The target is the lysozyme inhibitor LprI N-terminal domain-containing protein from Fluviispira.

Target sequence: MIKLIKMAIVITPILFVTNSFSQEMSMTERNQIEQDCNASNQRNMEILRAYGNRTVSAETLLQKCINSRIEISIFNSYNTIENTQELYSYTVSALENKLAELQNINTPESILEYKCLEKQKFAIEFATLANESFLKRALITANNLLRFNCDK

Starting minibinder sequence: MRRRRRRRKREILLEVFNLISERLEELREEGKLDDPRVVYLSIRRIVKSKGLSSMELALVAKVAVAMFMPDDFQIVYNILIDQWIREDEQ

The two are predicted to dock like this:
């Protein structure tokens, strides 16, 4: 039902939803992401431990995997439908809105997040000097940090 | 003067991204992209050779992981690299 409303009826709602990027993912796609993350979680835990990380639990890693894959899936869908310039405009607008929001909060945590996201905005501007592949990944990275907090 | 200084900083960062891209492509061809420690040390050497800070290293590394690592490995690289950046600051 929700997928049909958003995707199958959809050409018009998809165009509108590109400006509300967090709105929709199909249940089938979410289930596949969860399956994939569950399937890889033991291997990824073993890699973390082999390189000396003992602080991340298997449950925490699973959730981080799912969140990361959801963001990648959303951006892959966005990239399929829209060109790089539209992704750029969307991402810069989202960063500017979040930066303005953080300035109104003015706590130690919001100040750190502001500085982190400001660097991502600078990285995007800088990636426009490199090539389209670098720019797309910088945009994807910035959107991930908008959703999962800039980790300090 | 201030405008020239900002353009020079951007030129340095662009050079860093290009150097890292070239190095990570070499590592891909050598089959070494599957070693997070090699990837981190390669990025760190280039960033530090240009006098950039640990915060710029963190930024550049996140972009490099997003550009070069398979989707199912990216989270492990991000966790380990963030850990190593913090350890190196001590």
């Amino acid at each position: 039902m929700i997928k049909l409303i958003k995707m199958a009826i959809v050409i018009t709602p998809i165009l509108f939803v590109t400006n509300s990027f967090s709105q929709e993912m199909s249940m089938t796609e979410r289930n596949q992401i969860e399956q994939d993350c569950n399937a890889s979680n033991q291997r990824n835990m073993e890699i973390l431990r082999a390189y000396g990380n003992r602080t991340v639990s298997a449950e925490t890693l699973l959730q981080k995997c799912i969140n990361s894959r959801i963001e990648i899936s959303i951006f892959n869908s966005y990239n399929t439908i829209e060109n790089t310039q539209e992704l750029y405009s969307y991402t810069v607008s989202a960063l500017e809105n979040k930066l303005a929001e953080l300035q109104n909060i003015n706590t130690p945590e919001s100040i750190l997040e502001y500085k982190c996201l400001e660097k991502q905005k600078f990285a995007i501007e800088f990636a426009t000097l490199a090539n389209e592949s670098f720019l797309k990944r910088a945009l994807i990275t910035a959107n991930n940090l908008l959703r999962f907090n800039c980790d300090k | 003067m201030r405008r020239r200084r900002r353009r020079r900083k951007r030129e340095i960062l662009l050079e860093v991204f290009n150097l890292i891209s070239e190095r990570l492509e070499e590592l891909r061809e050598e089959g070494k992209l599957d070693d997070p420690r090699v990837v981190y040390l390669s990025i760190r050497r280039i960033v530090k050779s240009k006098g950039l800070s640990s915060m710029e290293l963190a930024l550049v590394a996140k972009v490099a992981v997003a550009m070069f690592m398979p989707d199912d490995f990216q989270i492990v690289y991000n966790i380990l690299i963030d850990q190593w950046i913090r350890e190196d600051e001590q």

All structures and effects on binding described here are computed predictions, not measurements.

The first candidate changes binder leucine 13 to threonine, glutamine 74 to aspartate and leucine 80 to methionine, and is likely a far poorer binder than the starting design, which remains the running best. The smaller Thr13 keeps target Phe126 but loses Phe122, Asp74 gives up a marginal contact with target Arg137, and binder Arg10 loses its salt bridge to target Glu125. Met80 retains target Leu48 and Tyr51 and adds Asn53. Reduced hydrophobic cover at position 13 may contribute, although no mutation is isolated.

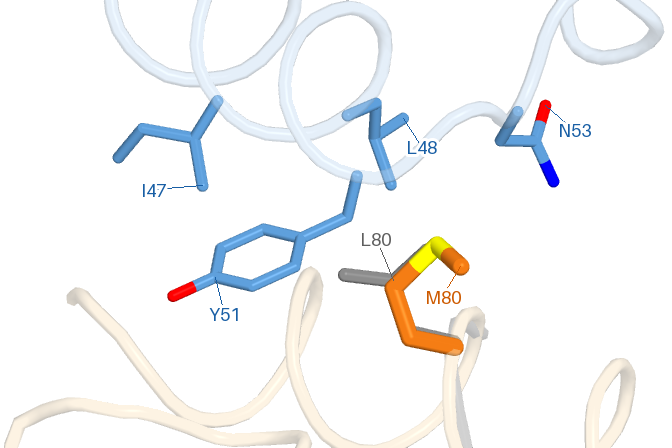
Binder leucine 80 to methionine, with the old side chain gray, the new one orange, and target Ile47, Leu48, Tyr51 and Asn53 blue. Only one of the repeated predictions is pictured each time, with dashes for its possible hydrogen bonds; the text counts only contacts that most of the models share.

Swapped into the running best, arginine 37 to lysine, isoleucine 75 to alanine and glutamine 83 to asparagine are predicted to impair binding. Lys37 still lies against target Tyr51, but Ala75 keeps only target Lys64, losing Leu61, and Asn83 no longer hydrogen-bonds to target Asn53. Both shortened side chains on the binder's fourth helix seem to fall short of their partners.

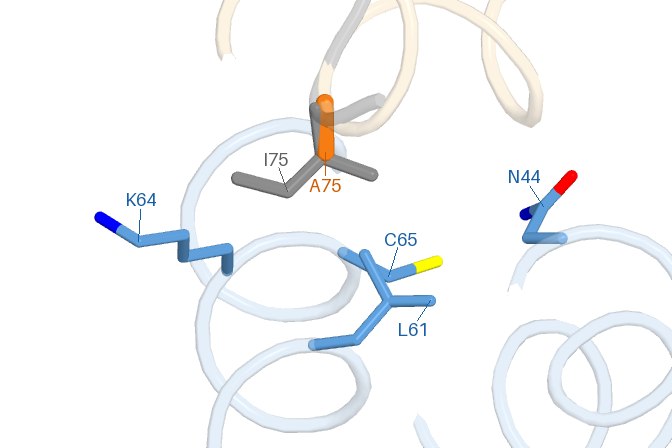
Binder isoleucine 75 to alanine, with target Asn44, Leu61, Lys64 and Cys65.

The serine 21 to methionine candidate's affinity is estimated to be close to that of the running best. Neither side chain at this first-helix position engages the target steadily. Like any mutation that brings no improvement, it is not carried forward.

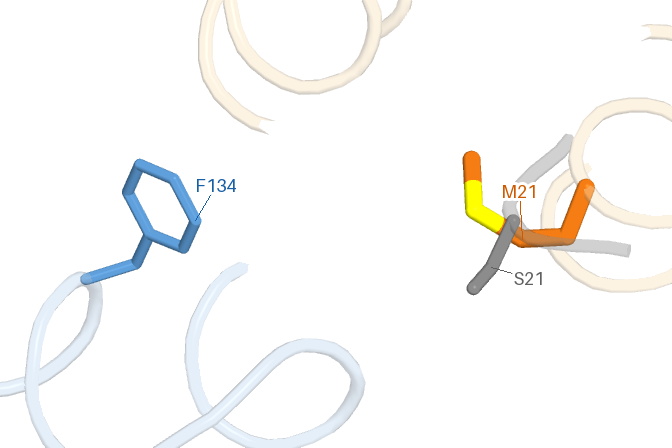
Binder serine 21 to methionine, with target Phe134.

All told, the alanine 66 to glutamate candidate is expected to bind no differently. Unlike alanine, Glu66 reaches from the third helix to form a salt bridge with target Arg137. However, the bridge between binder Arg10 and target Glu125 disappears, as does some contact with target Phe122, so gains and losses may cancel.

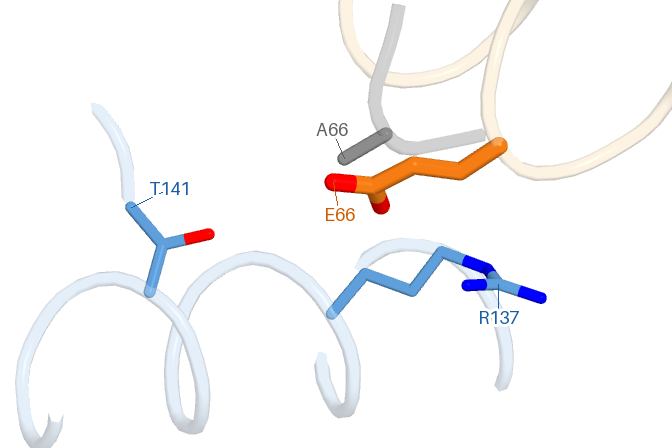
Binder alanine 66 to glutamate, with target Arg137 and Thr141.

Tryptophan 84 to leucine likely makes a far poorer binder than the running best. The indole on the fourth helix rests against target Tyr51, whereas leucine finds no lasting contact. A large aromatic surface appears to be needed to reach the tyrosine from here.

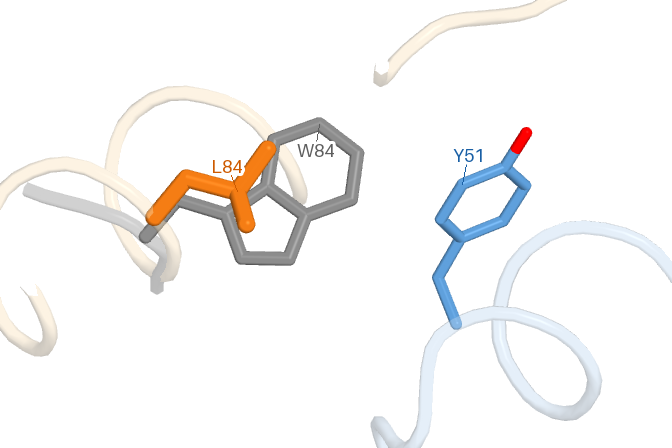
Binder tryptophan 84 to leucine, with target Tyr51.

Introduced together, glutamine 74 to alanine, leucine 80 to phenylalanine and glutamine 83 to glutamate are predicted to impair binding. Ala74 loses a glancing contact with target Arg137, Phe80 adds target Ile47 and Asn53, and Glu83 preserves the hydrogen bond to Asn53. Yet the binder shifts, and despite new contacts elsewhere, its Arg10 leaves target Phe122 and its salt bridge breaks. The bulkier ring may gain local contact at the expense of the overall fit.

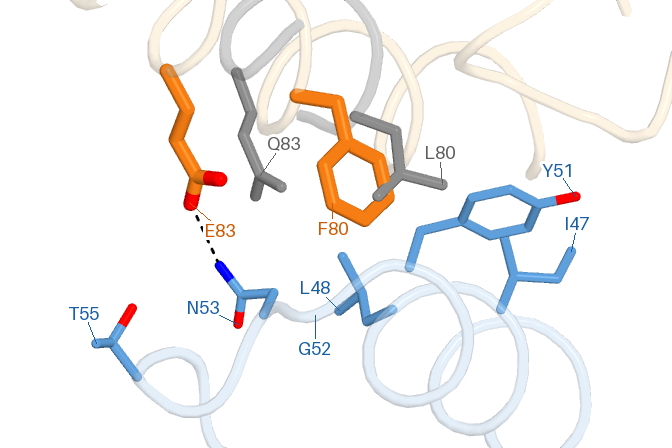
Binder leucine 80 to phenylalanine and glutamine 83 to glutamate, with target Ile47, Leu48, Tyr51 and Asn53.

With leucine 13 to isoleucine, lysine 62 to leucine and valine 76 to tyrosine, affinity is estimated to be far lower than that of the running best. The binder cannot be placed reliably, so its new contacts are unknown. Binder Val76 had nestled among target Asn44, Ile47 and Leu48, where tyrosine is plausibly too large, though the other mutations may share responsibility.

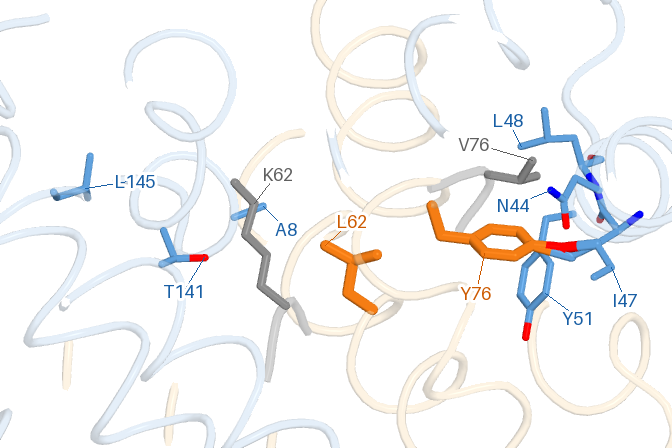
Binder valine 76 to tyrosine and lysine 62 to leucine, with target residues including Asn44, Ile47, Leu48 and Tyr51.

Overall, the glutamate 11 to glycine candidate is expected to bind much as the running best does. Neither residue holds a contact with the target, and the surrounding changes look like an even trade: target Phe122, for example, loses binder Arg10 but gains binder Glu56 and Leu59.

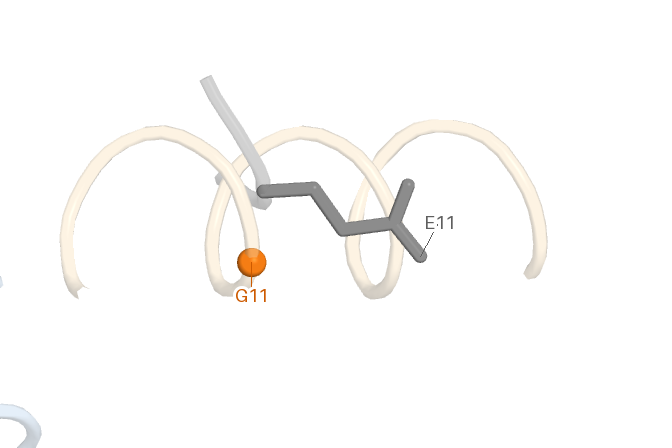
Binder glutamate 11 to glycine, with no target residue near enough to draw.

Arginine 37 to alanine, in the second helix, likely leaves the binder on par with the running best. Alanine still touches target Tyr51, suggesting that this contact needs neither arginine's length nor its charge.

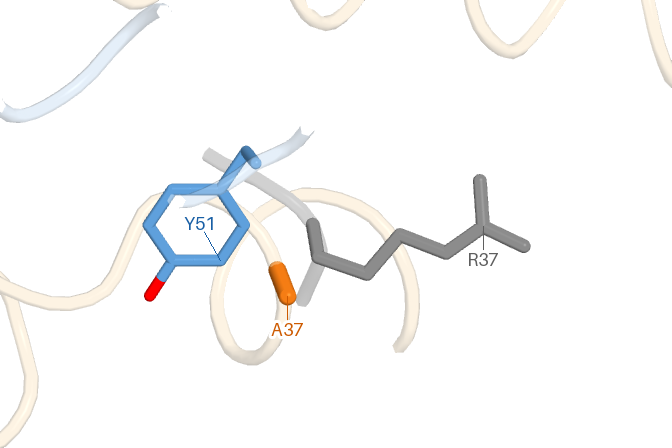
Binder arginine 37 to alanine, with target Tyr51.

Swapped into the running best, leucine 14 to tryptophan is not predicted to alter binding appreciably. Leucine meets target Phe126 and Leu129, while tryptophan meets only Leu129. The binder also moves, and its Phe17 leaves target Phe126. The contacts do not explain why these losses are tolerated.

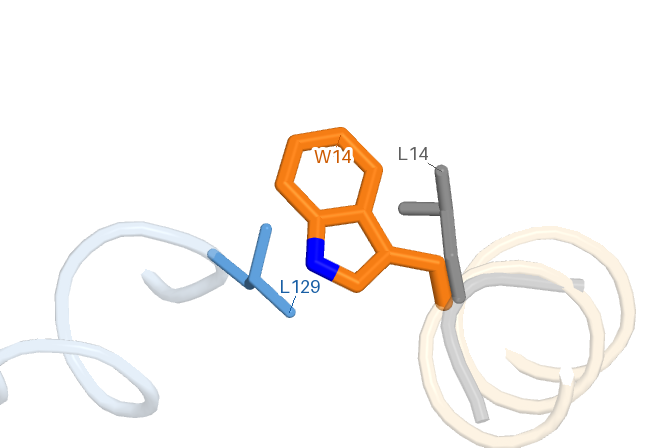
Binder leucine 14 to tryptophan beside target Leu129, with the old binder superimposed on the new pose.

The affinity of the candidate combining leucine 59 to glutamate, valine 63 to isoleucine and phenylalanine 73 to glutamine is estimated to be higher than that of the running best. On the third helix, Leu59 only grazed target Lys119, whereas Glu59 forms a salt bridge with it and lies against target Phe122. Ile63, one carbon larger than valine, now reaches target Phe126, while Gln73 largely releases target Arg43, and the binder settles into a shifted position. Charge pairing and fuller hydrophobic packing are both plausible causes, but cannot be separated. All three mutations enter the running best.

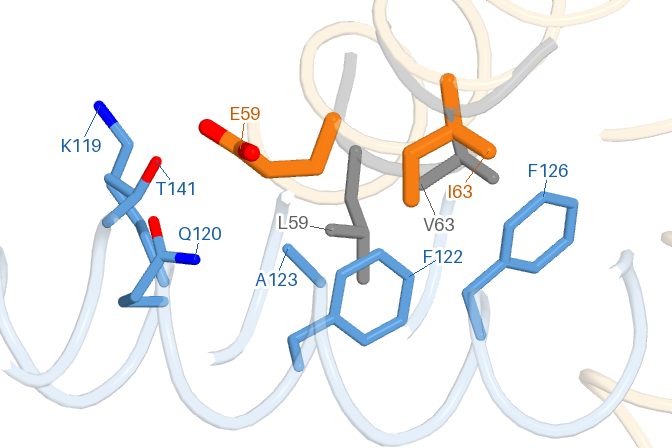
Binder leucine 59 to glutamate and valine 63 to isoleucine, with target residues including Lys119, Phe122, Ala123 and Phe126.

All told, the candidate with glutamate 59 to glutamine, alanine 66 to leucine and leucine 80 to histidine is expected to bind far more weakly. No dependable arrangement of the complex emerges. The mutations remove the charge facing target Lys119, add bulk beside target Phe134 and put a polar ring where leucine met target Leu48 and Tyr51, and any of these could be costly.

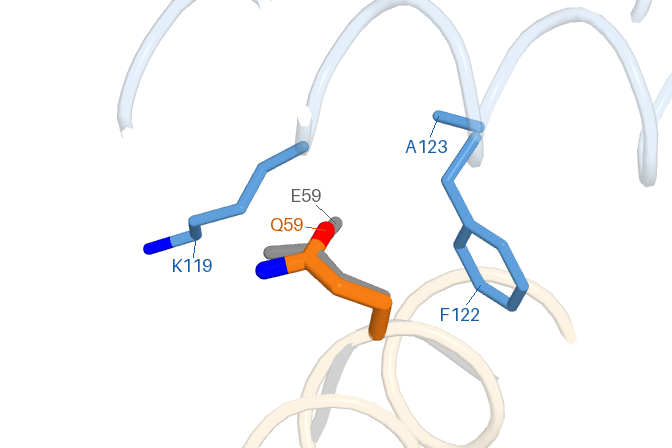
Binder glutamate 59 to glutamine, superimposed on the earlier design's pose, with target Lys119, Phe122 and Ala123.

Glutamate 59 to valine, proline 70 to isoleucine and leucine 80 to proline likely give a far poorer binder than the running best. Placement is again uncertain. Valine cannot pair with the charge of target Lys119, proline at position 80 may disrupt the fourth helix, and losing Pro70 may loosen the loop before it.

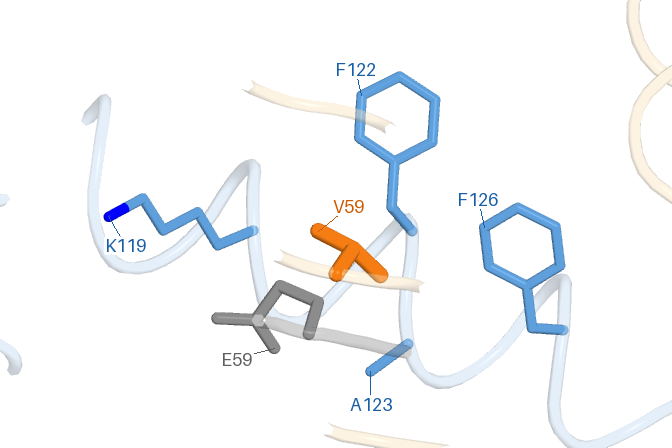
Binder glutamate 59 to valine, with target Lys119, Phe122, Ala123 and Phe126.

Placed in the running best, aspartate 35 to tryptophan, glutamate 56 to tryptophan and valine 76 to glutamine are predicted to impair binding severely. Neither tryptophan finds a stable partner, and the hydrogen bond from binder loop residue Asp35 to target Tyr51 is lost. Gln76 keeps valine's target neighbours, Asn44, Ile47 and Leu48, but its amide probably suits this largely nonpolar site poorly.

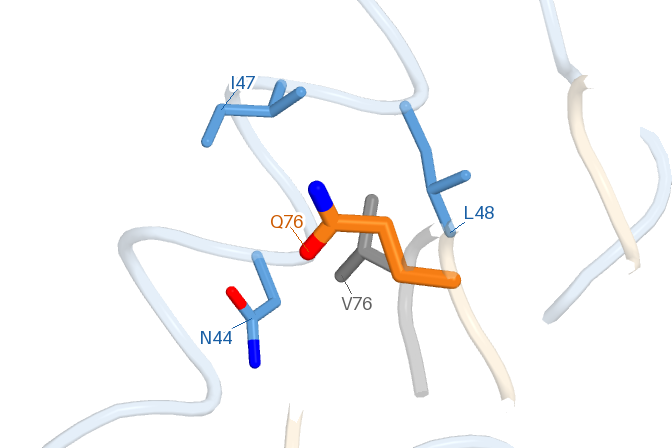
Binder valine 76 to glutamine, with target Asn44, Ile47 and Leu48.

The aspartate 71 to proline candidate's affinity is estimated to be higher than that of the running best. Aspartate touches target Arg69 and Ile72, and proline only Arg69, so contacts do not explain the gain. Position 71 begins the binder's fourth helix, where proline is readily accommodated and may stiffen the backbone. The mutation is carried forward.

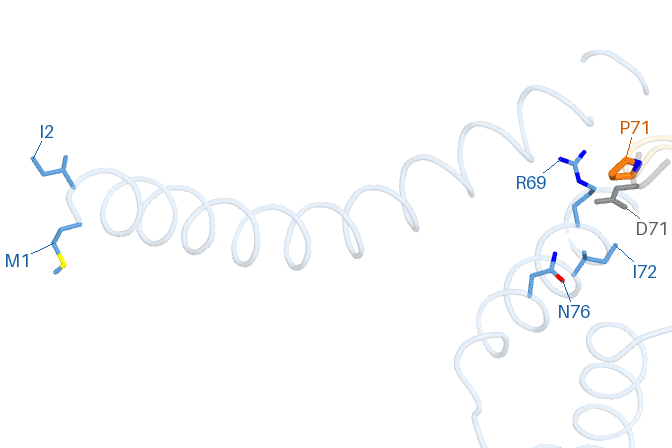
Binder aspartate 71 to proline, with target residues including Arg69, Ile72 and Asn76.

On balance, the isoleucine 85 to glutamine candidate is expected to bind far more weakly. Neither residue contacts the target consistently, but amid rearrangements elsewhere, binder Arg10 and Asp35 lose their hydrogen bonds to target Thr128 and Tyr51, respectively. The effect is presumably indirect, perhaps arising through the binder's own packing.

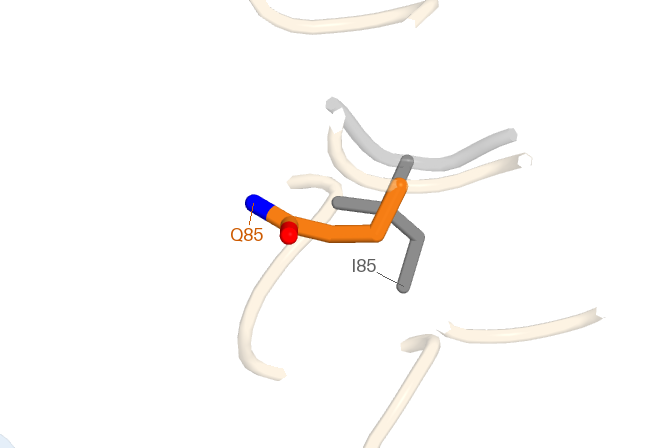
Binder isoleucine 85 to glutamine, with no target residue within drawing range.

Leucine 41 to aspartate likely leaves the binder on par with the running best. This second-helix position has no persistent target contact before or after, which may be why the new charge is tolerated.

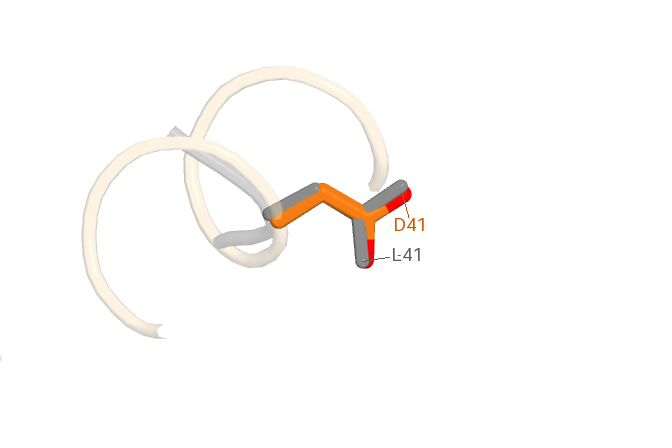
Binder leucine 41 to aspartate, with no target residue close enough to show.

The best design overall carries leucine 59 to glutamate, valine 63 to isoleucine, aspartate 71 to proline and phenylalanine 73 to glutamine. It is predicted to bind far better than the starting design, through a confidently modelled interface.

Final sequence: MRRRRRRRKREILLEVFNLISERLEELREEGKLDDPRVVYLSIRRIVKSKGLSSMELAEVAKIAVAMFMPPDQQIVYNILIDQWIREDEQ

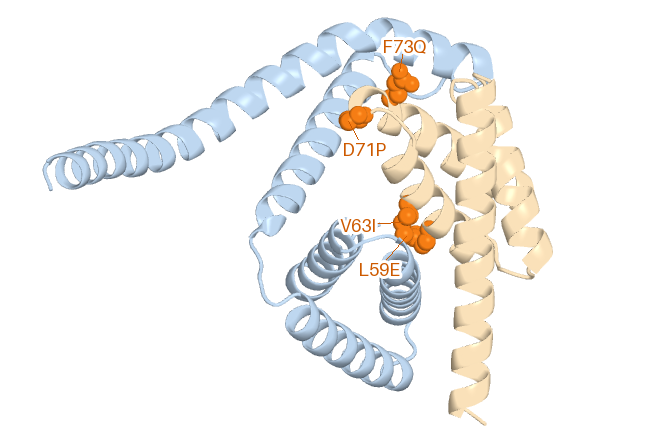
The whole final complex, with the target pale blue, the binder pale orange and the side chains that differ from the start as orange spheres.

The predictions favor a binder that covers two largely hydrophobic patches on this target. Around target Phe122, Phe126 and Leu129, they favor nonpolar side chains such as binder Leu13, Phe17 and Ile63, with glutamate at binder position 59 beside target Lys119. Glu59 and Ile63 are supported only as part of a joint change with Gln73, and the final model retains the Lys119 contact without the salt bridge.

Around target Ile47, Leu48, Tyr51 and Leu61, the clearest preference is for a large aromatic residue at binder position 84. Combined mutations also point to aliphatic side chains at binder positions 75, 76 and 80, bordered by hydrogen bonds from binder Asp35 and Gln83. The helix presenting this face does best with proline at position 71 and with Ile85 retained, even though the latter has no steady target partner.

The predictions argue against leucine at binder position 84 and glutamine at 85 and, less certainly, against shortening Leu13 or Ile75, placing bulky or polar residues at 76, or replacing Leu80. They show no benefit from an added salt bridge when it comes with the loss of existing contacts.